User: The target is an (S)-ureidoglycine aminohydrolase cupin domain-containing protein: MSNQTITRIDQNVPVIESDISSEKLVSGNAATKLWNAFSDSTEQFHVGQWSSEPCKLNVSYSENELCVLVEGTATIENQDGESWTYSEGDAFIIPAGFIGTWESVTAVRKIYAAFELA

The starting nanobody is: EVQLVESGGGLVQPGGSLRLSCAASGFTFDYHEMSWVRQAPGKGLEWVATIFGNGDIAYYVDSVKGRFTISRDNAKKSLYLQMNSLRAEDTAVYYCARVSGGHEFGFDPEGFKHRGQGTLVTVSS

Backbone model:
């Protein structure tokens, strides 16, 4: 039996740098960074940090995702044109099935916790 | 359980066409982006195309742009790949794959683990 340990959610894990694909990128800078700190043994639960430069992108969610903004301002818009703007310190849920846009109004960094149904 | 069943592969001459189908079950189909990936003999998996859950956005590896069209029918829980102007290098086993997650990708935490048994496409004279 191995001992369970506590995982700090920070940037001390290997970073994954990638560009948002041109088909998903509506405008702005494609550069993103991801620090996935924890994935459970079922691979249904993932927690980490994500950052982007200012941009707007098309998004599609298969998982319920808690987002906590630690830097910057983001606007999320659904396909009906309804929008929500959040800033540093705000927490919100993007539910599974959501389709719309994410706009990083400024450079942003968030903590995410995501749960994928089996 | 997640199930994905591909069909429509076969032997075709260069320049020919094939339409691949994938029947999906065991998950909420329209929540997920779906992909086609392929594996040529002796090679690793290559991503081919992905389509958004509602079908509004699709994107492709450069080598198939203009020749392949990915589509889906959410009422039938089905994914399709129309392959035109086929070339010998398109010879591969083609897999239907479920994609999971949100806008963080870049990153596919499942790594195309949910895929079917594949359907063989052979392009030969």
């Amino acid at each position: 039996m191995s001992n369970q340990t506590i995982t700090r959610i920070d940037q001390n894990v290997p970073v994954i740098e990638s560009d948002i694909s041109s088909e998903k990128l509506v405008s702005g800078n494609a550069a993103t960074k991801l620090w996935n700190a924890f994935s459970d043994s079922t691979e249904q639960f993932h927690v980490g940090q994500w950052s982007s430069e200012p941009c707007k992108l098309n998004v599609s969610y298969s998982e319920n995702e808690l987002c906590v903004l630690v830097e910057g301002t983001a606007t999320i818009e659904n396909q009906d044109g309804e929008s929500w703007t959040y800033s540093e310190g705000d927490a919100f849920i993007i539910p599974a099935g959501f389709i719309g846009t994410w706009e990083s109004v400024t450079a942003v960094r968030k903590i995410y916790a995501a749960f994928e149904l089996a | 359980e997640v199930q994905l069943v591909e069909s429509g592969g076969g032997l075709v001459q260069p320049g020919g066409s094939l339409r691949l189908s994938c029947a999906a079950s065991g998950f909420t189909f329209d929540y997920h982006e779906m992909s086609w990936v392929r594996q040529a003999p002796g090679k690793g998996l290559e991503w081919v195309a992905t389509i958004f859950g509602n079908g509004d956005i699709a994107y492709y590896v450069d080598s198939v742009k203009g020749r392949f069209t990915i589509s889906r029918d959410n009422a039938k829980k089905s994914l399709y790949l129309q392959m035109n102007s086929l070339r010998a290098e398109d010879t591969a086993v083609y897999y239907c794959a479920r994609v999971s997650g949100g806008h963080e990708f870049g990153f596919d935490p499942e790594g195309f683990k949910h895929r079917g048994q594949g359907t063989l496409v052979t392009v030969s004279s």

Where does it sit?

Expert: It lies across target strands bearing Trp50, Tyr61 and Lys110, and loops bearing Glu23, Lys24, Ser62 and Glu116. All three binder CDRs take part. Numbering is sequential along each chain, not by an antibody scheme. All structures and binding outcomes here are computed, not measured.

User: Taking that as the baseline, how does H103W/K113Y compare in affinity?

Expert: It is predicted to fall far short. In binder CDR3, His103 hydrogen-bonds to target Tyr61 and Lys110, whereas the bulkier tryptophan rests against target Leu34 instead. Binder Tyr113 cannot keep lysine's salt bridge to target Glu43. Either mutation could be responsible.

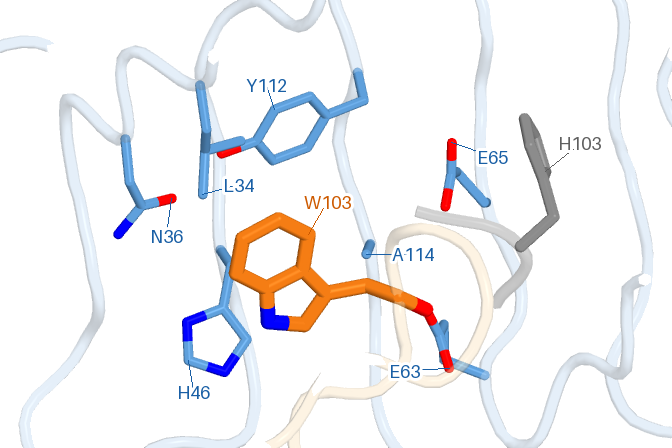
H103W, with the old side chain in gray overlaid on the new pose, the new one in orange, and target residues including Leu34 in blue. Throughout, dashed lines are the polar contacts of just the one model drawn; some don't hold up in repeat predictions, and the text doesn't count them.

User: Does H32Y gain or lose affinity?

Expert: It loses predicted affinity. In CDR1, tyrosine keeps histidine's contact with target Ser62 and hydrogen bond to Glu116. However, the backbone-to-backbone bond between binder Gly101 and target Ser62 disappears, suggesting that the larger ring disturbs CDR3.

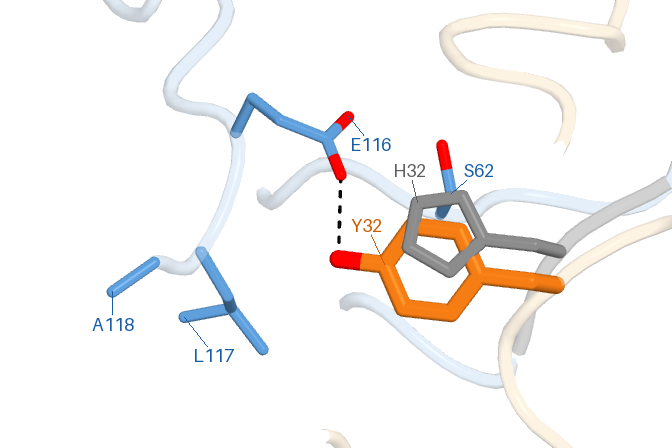
H32Y beside target Ser62 and Glu116.

User: Is Y31R/G106N worth pursuing?

Expert: No, it is expected to bind worse. Binder Tyr31 in CDR1 lies against target Ala96 and Gly97, which arginine only grazes, perhaps because this patch suits a flat ring. CDR3 position 106 makes little contact before or after, though replacing glycine could restrict the loop.

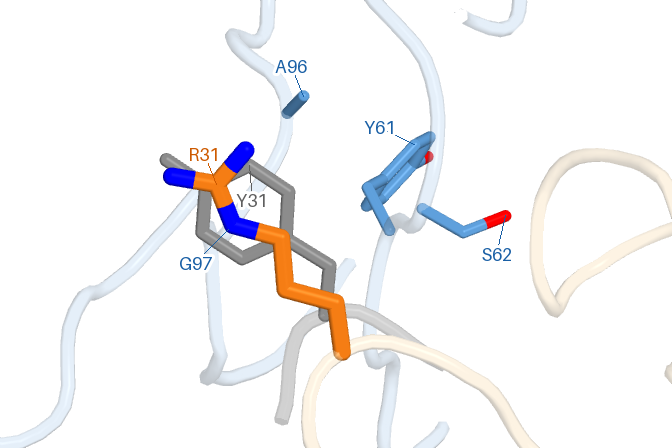
Y31R beside target Ala96 and Gly97.

User: Evaluate Y31T/F107Y against the baseline.

Expert: It is predicted to underperform badly. The shorter binder Thr31 reaches target Gly97 but not Ala96. In CDR3, Phe107 nestles against target Ile16, Leu34 and Asn36, while tyrosine finds no stable partner. Its hydroxyl may suit that largely nonpolar patch poorly, but neither mutation is tested alone.

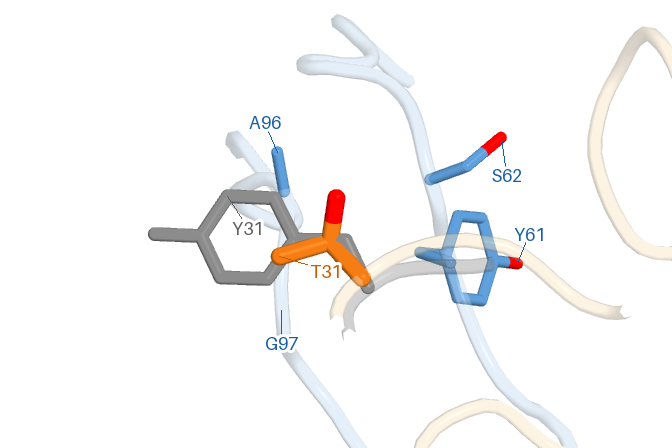
Y31T near target Ala96 and Gly97.

User: How does Y31G/N54S compare?

Expert: Its predicted binding is far weaker. Glycine removes the ring covering target Ala96 and Gly97, and serine shortens the CDR2 side chain touching target Ile99. The binder cannot be placed reliably, so there are no new contacts to interpret.

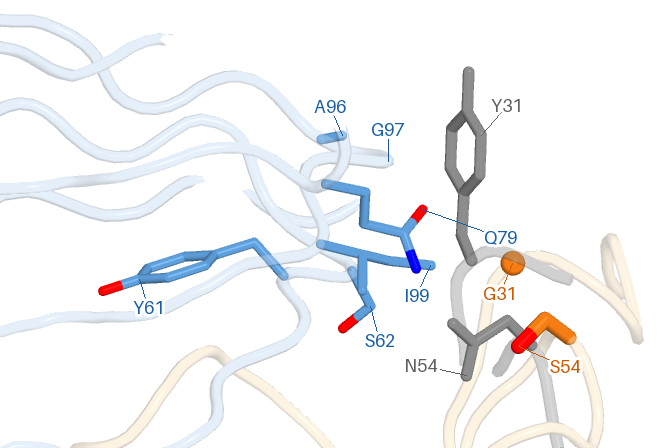
Y31G/N54S with target Ala96, Gly97 and Ile99.

User: Does affinity rise or fall with N54W/E110Y?

Expert: It falls sharply in the prediction. Binder Trp54 still touches target Ile99. In CDR3, Tyr110 replaces an acid close to target Glu116 and hydrogen-bonds to target His46. Those changes look favorable, and although binder Tyr59 loses its hydrogen bond to target Lys24, the contacts do not explain so large a drop.

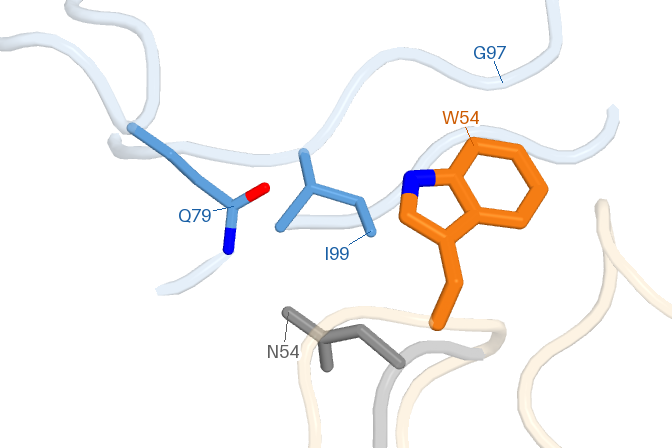
N54W near target Gln79 and Ile99.

User: Does Y59L/R98K merit pursuing?

Expert: No, modelled binding is worse. In CDR2, Leu59 still touches target Glu23 and Lys24 but lacks the hydroxyl that bonds to the latter. In CDR3, Lys98 forms a salt bridge to target Glu116, which arginine hardly reaches, while binder His32 loses its hydrogen bond there. The lost bonds may outweigh the gains.

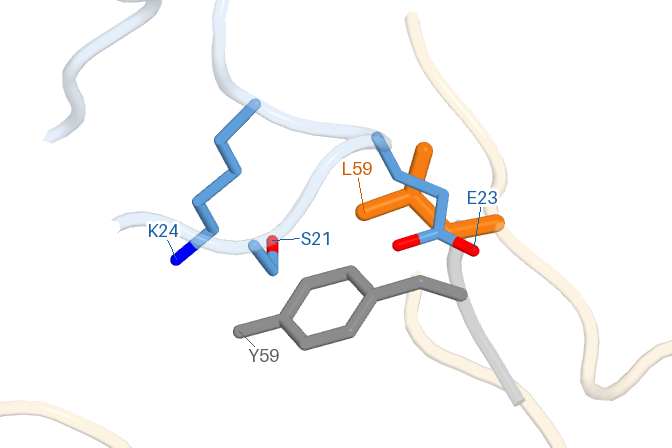
Y59L beside target Glu23 and Lys24.

User: Assess the effect of G101F/E104L.

Expert: It is predicted to outperform the baseline, and replaces it. Both mutations are in CDR3. Gly101 offers only backbone bonds to target Ser62, whereas phenylalanine keeps one and fits against target Gln44, His46, Glu63, Ala114 and Glu116.

Binder Glu104 pairs with target Lys110 but sits near the acidic Glu63 and Glu65. Leucine gives up that salt bridge and lies against target Trp50 and Tyr112. Added packing and reduced repulsion could both help, and their contributions cannot be separated.

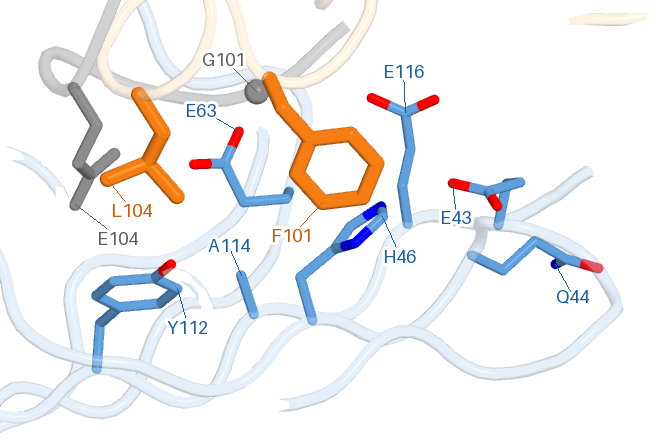
G101F/E104L among target His46, Glu63, Tyr112 and Ala114.

User: How does G53N/Y59K compare with this new baseline?

Expert: It is predicted to fall short. In CDR2, Asn53 meets target Ile99, which glycine only brushes. Binder Lys59 keeps contact with target Glu23 but not Lys24, possibly through charge repulsion. The salt bridge from binder framework Lys65 to target Glu23 also goes.

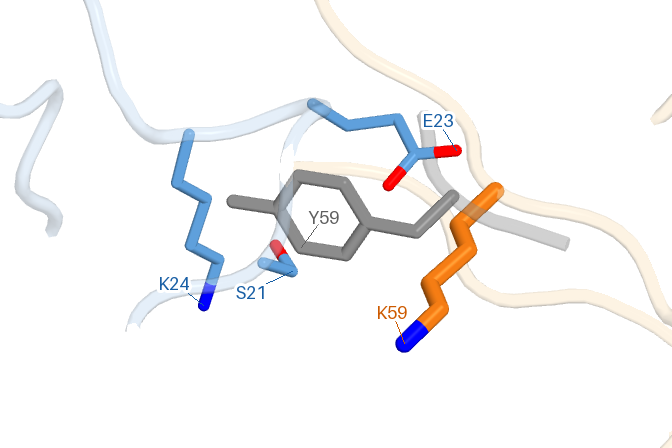
Y59K near target Glu23 and Lys24.

User: Does S100F gain or lose affinity?

Expert: It loses computed affinity. In CDR3, Ser100 hydrogen-bonds to target Glu116, while phenylalanine can only lean against it. Binder Arg98 also loses the salt bridge it makes to that acid in the baseline, suggesting that a bulky ring here disrupts a polar network.

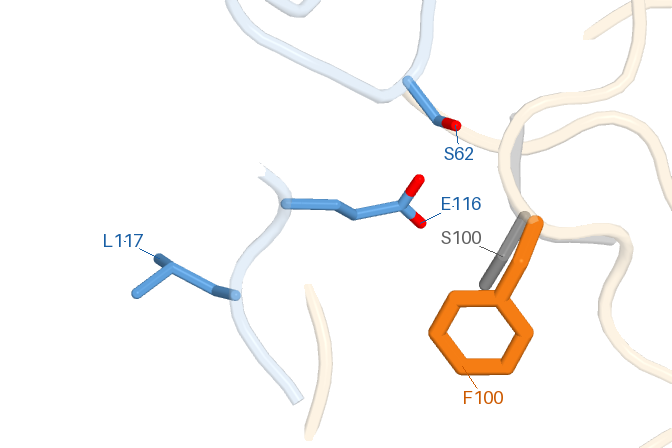
S100F beside target Ser62 and Glu116.

User: Is F52S/K113H worth taking further?

Expert: No, it is predicted to bind worse. Phe52 in CDR2 spans target Lys24, Asn58, Val59 and Ser60, and the small serine holds none of them. Binder Lys113 now bonds to the backbone of target Thr42, whereas histidine merely skims Glu43. Both losses may matter.

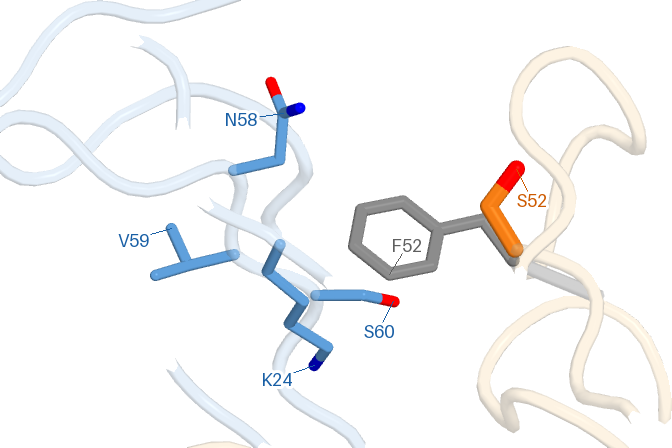
F52S with target Lys24, Asn58, Val59 and Ser60.

User: Evaluate G53P/K113R.

Expert: It is expected to bind better, and becomes the baseline. Binder Pro53 settles against target Ser60 and Ile99, which glycine scarcely meets, and may also stiffen CDR2. Binder Glu33 gains a hydrogen bond to that serine. Arginine trades lysine's bond to target Thr42 for contact with Glu43. This pair alone does not show which mutation helps.

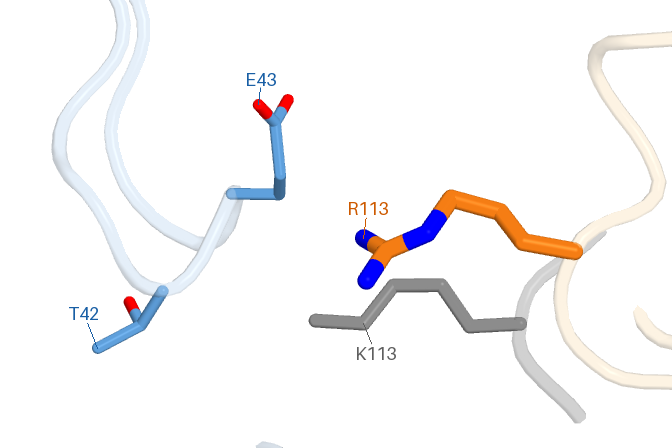
K113R beside target Thr42 and Glu43.

User: How does F52Y/F101D measure up?

Expert: It falls far below the baseline in predicted affinity. Binder Tyr52 touches target Ile99 instead of phenylalanine's broad patch. Binder Asp101 makes a backbone hydrogen bond to target Ser62 but loses the ring's packing. It also puts an acid near target Glu63 and Glu116, which plausibly adds repulsion.

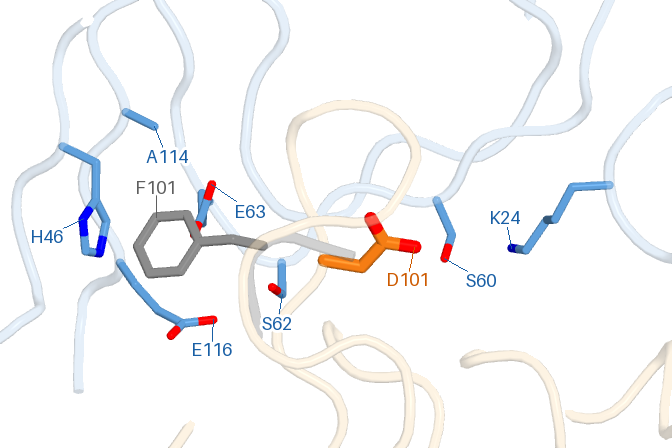
F101D among target Ser62, Glu63 and Glu116.

User: Is affinity gained or lost with R98L/F107P?

Expert: Neither, as predicted affinity is about the same, so the baseline stays. Leucine removes binder Arg98's salt bridge to target Glu116, and proline removes binder Phe107's contact, now with target Lys24. These CDR3 contacts seem dispensable here, or are offset as binder Phe101 reaches target Phe115.

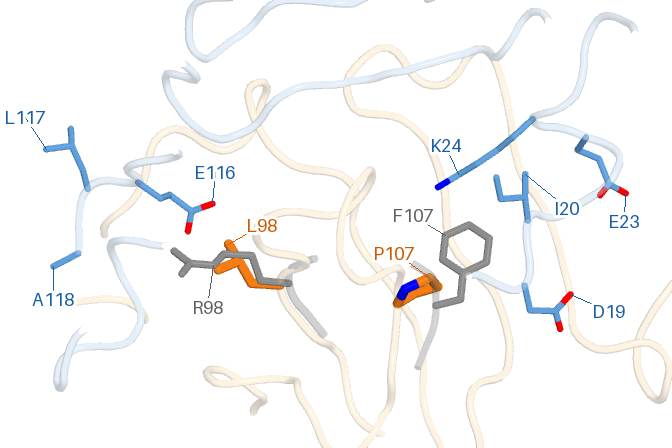
R98L/F107P with target Lys24 and Glu116.

User: Is R113K worth pursuing?

Expert: Not for binding, which is predicted to be essentially unchanged, so arginine stays. Both side chains touch target Glu43, and lysine adds a salt bridge without evident benefit. This reversal suggests that binder Pro53 accounts for the gain from G53P/K113R.

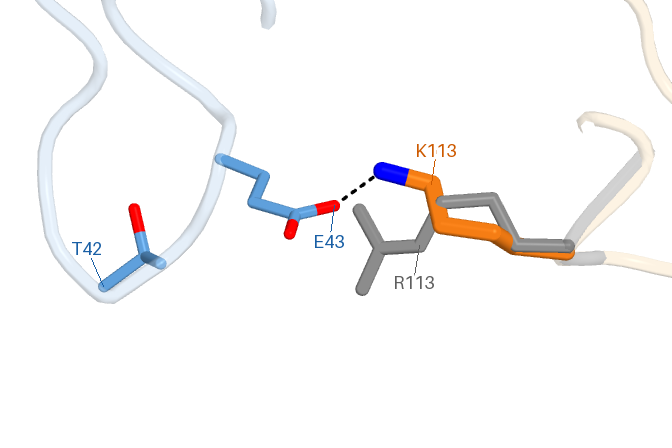
R113K near target Thr42 and Glu43.

User: Assess Y59E against the baseline.

Expert: It is predicted to bind better, and is kept. In CDR2, tyrosine rests against target Glu23 and Lys24, while glutamate keeps the Glu23 contact and hydrogen-bonds to target Ser21. That bond, perhaps helped by the positive charge of target Lys24, may outweigh having two acids close together.

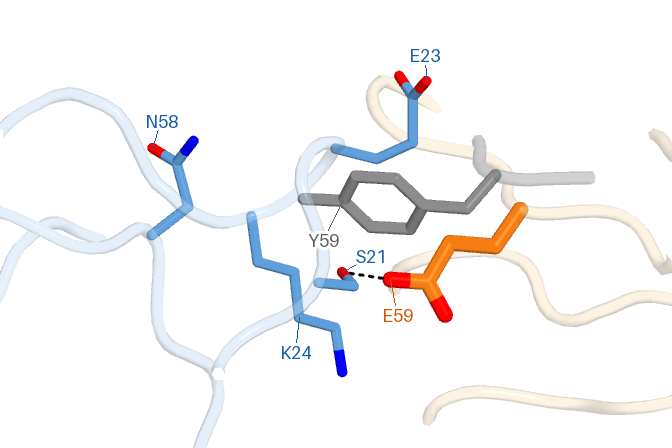
Y59E beside target Ser21, Glu23 and Lys24.

User: Which design is best overall?

Expert: The one carrying G53P/Y59E/G101F/E104L/K113R, predicted to bind far better than the start, with a confidently modelled interface: EVQLVESGGGLVQPGGSLRLSCAASGFTFDYHEMSWVRQAPGKGLEWVATIFPNGDIAEYVDSVKGRFTISRDNAKKSLYLQMNSLRAEDTAVYYCARVSFGHLFGFDPEGFRHRGQGTLVTVSS

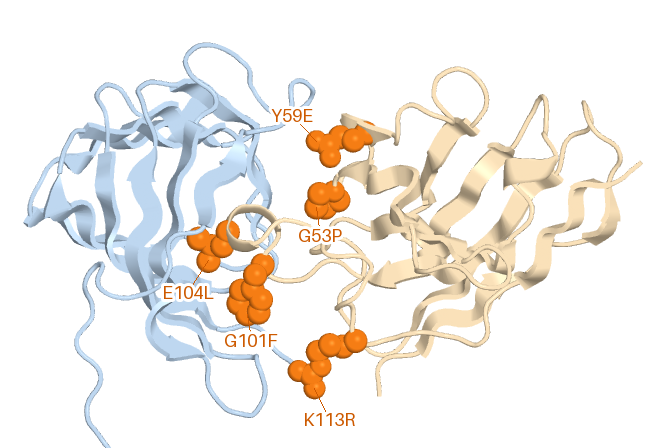
The final complex, with the target pale blue, the binder pale orange and mutated side chains as orange spheres.

User: What does this target want from a binder?

Expert: The predictions favor hydrophobic packing from CDR3, with an aromatic ring at 101 against target His46 and Ala114, together with leucine at 104 against target Trp50 and Tyr112. They favor a small hydrogen-bond donor at binder position 100, facing target Glu116, and histidine over tyrosine at binder position 32. In CDR2, they favor proline at 53 against target Ser60 and Ile99, and glutamate at 59 reaching target Ser21.

Binder Tyr31, Phe52 and His103 look worth keeping, though that evidence comes from paired mutations, and position 113 accepts lysine or arginine. The predictions argue against bulk at binder position 100 and, less directly, against shrinking 31 or 52, enlarging 103, or placing acids at 101 or 104 near target Glu63.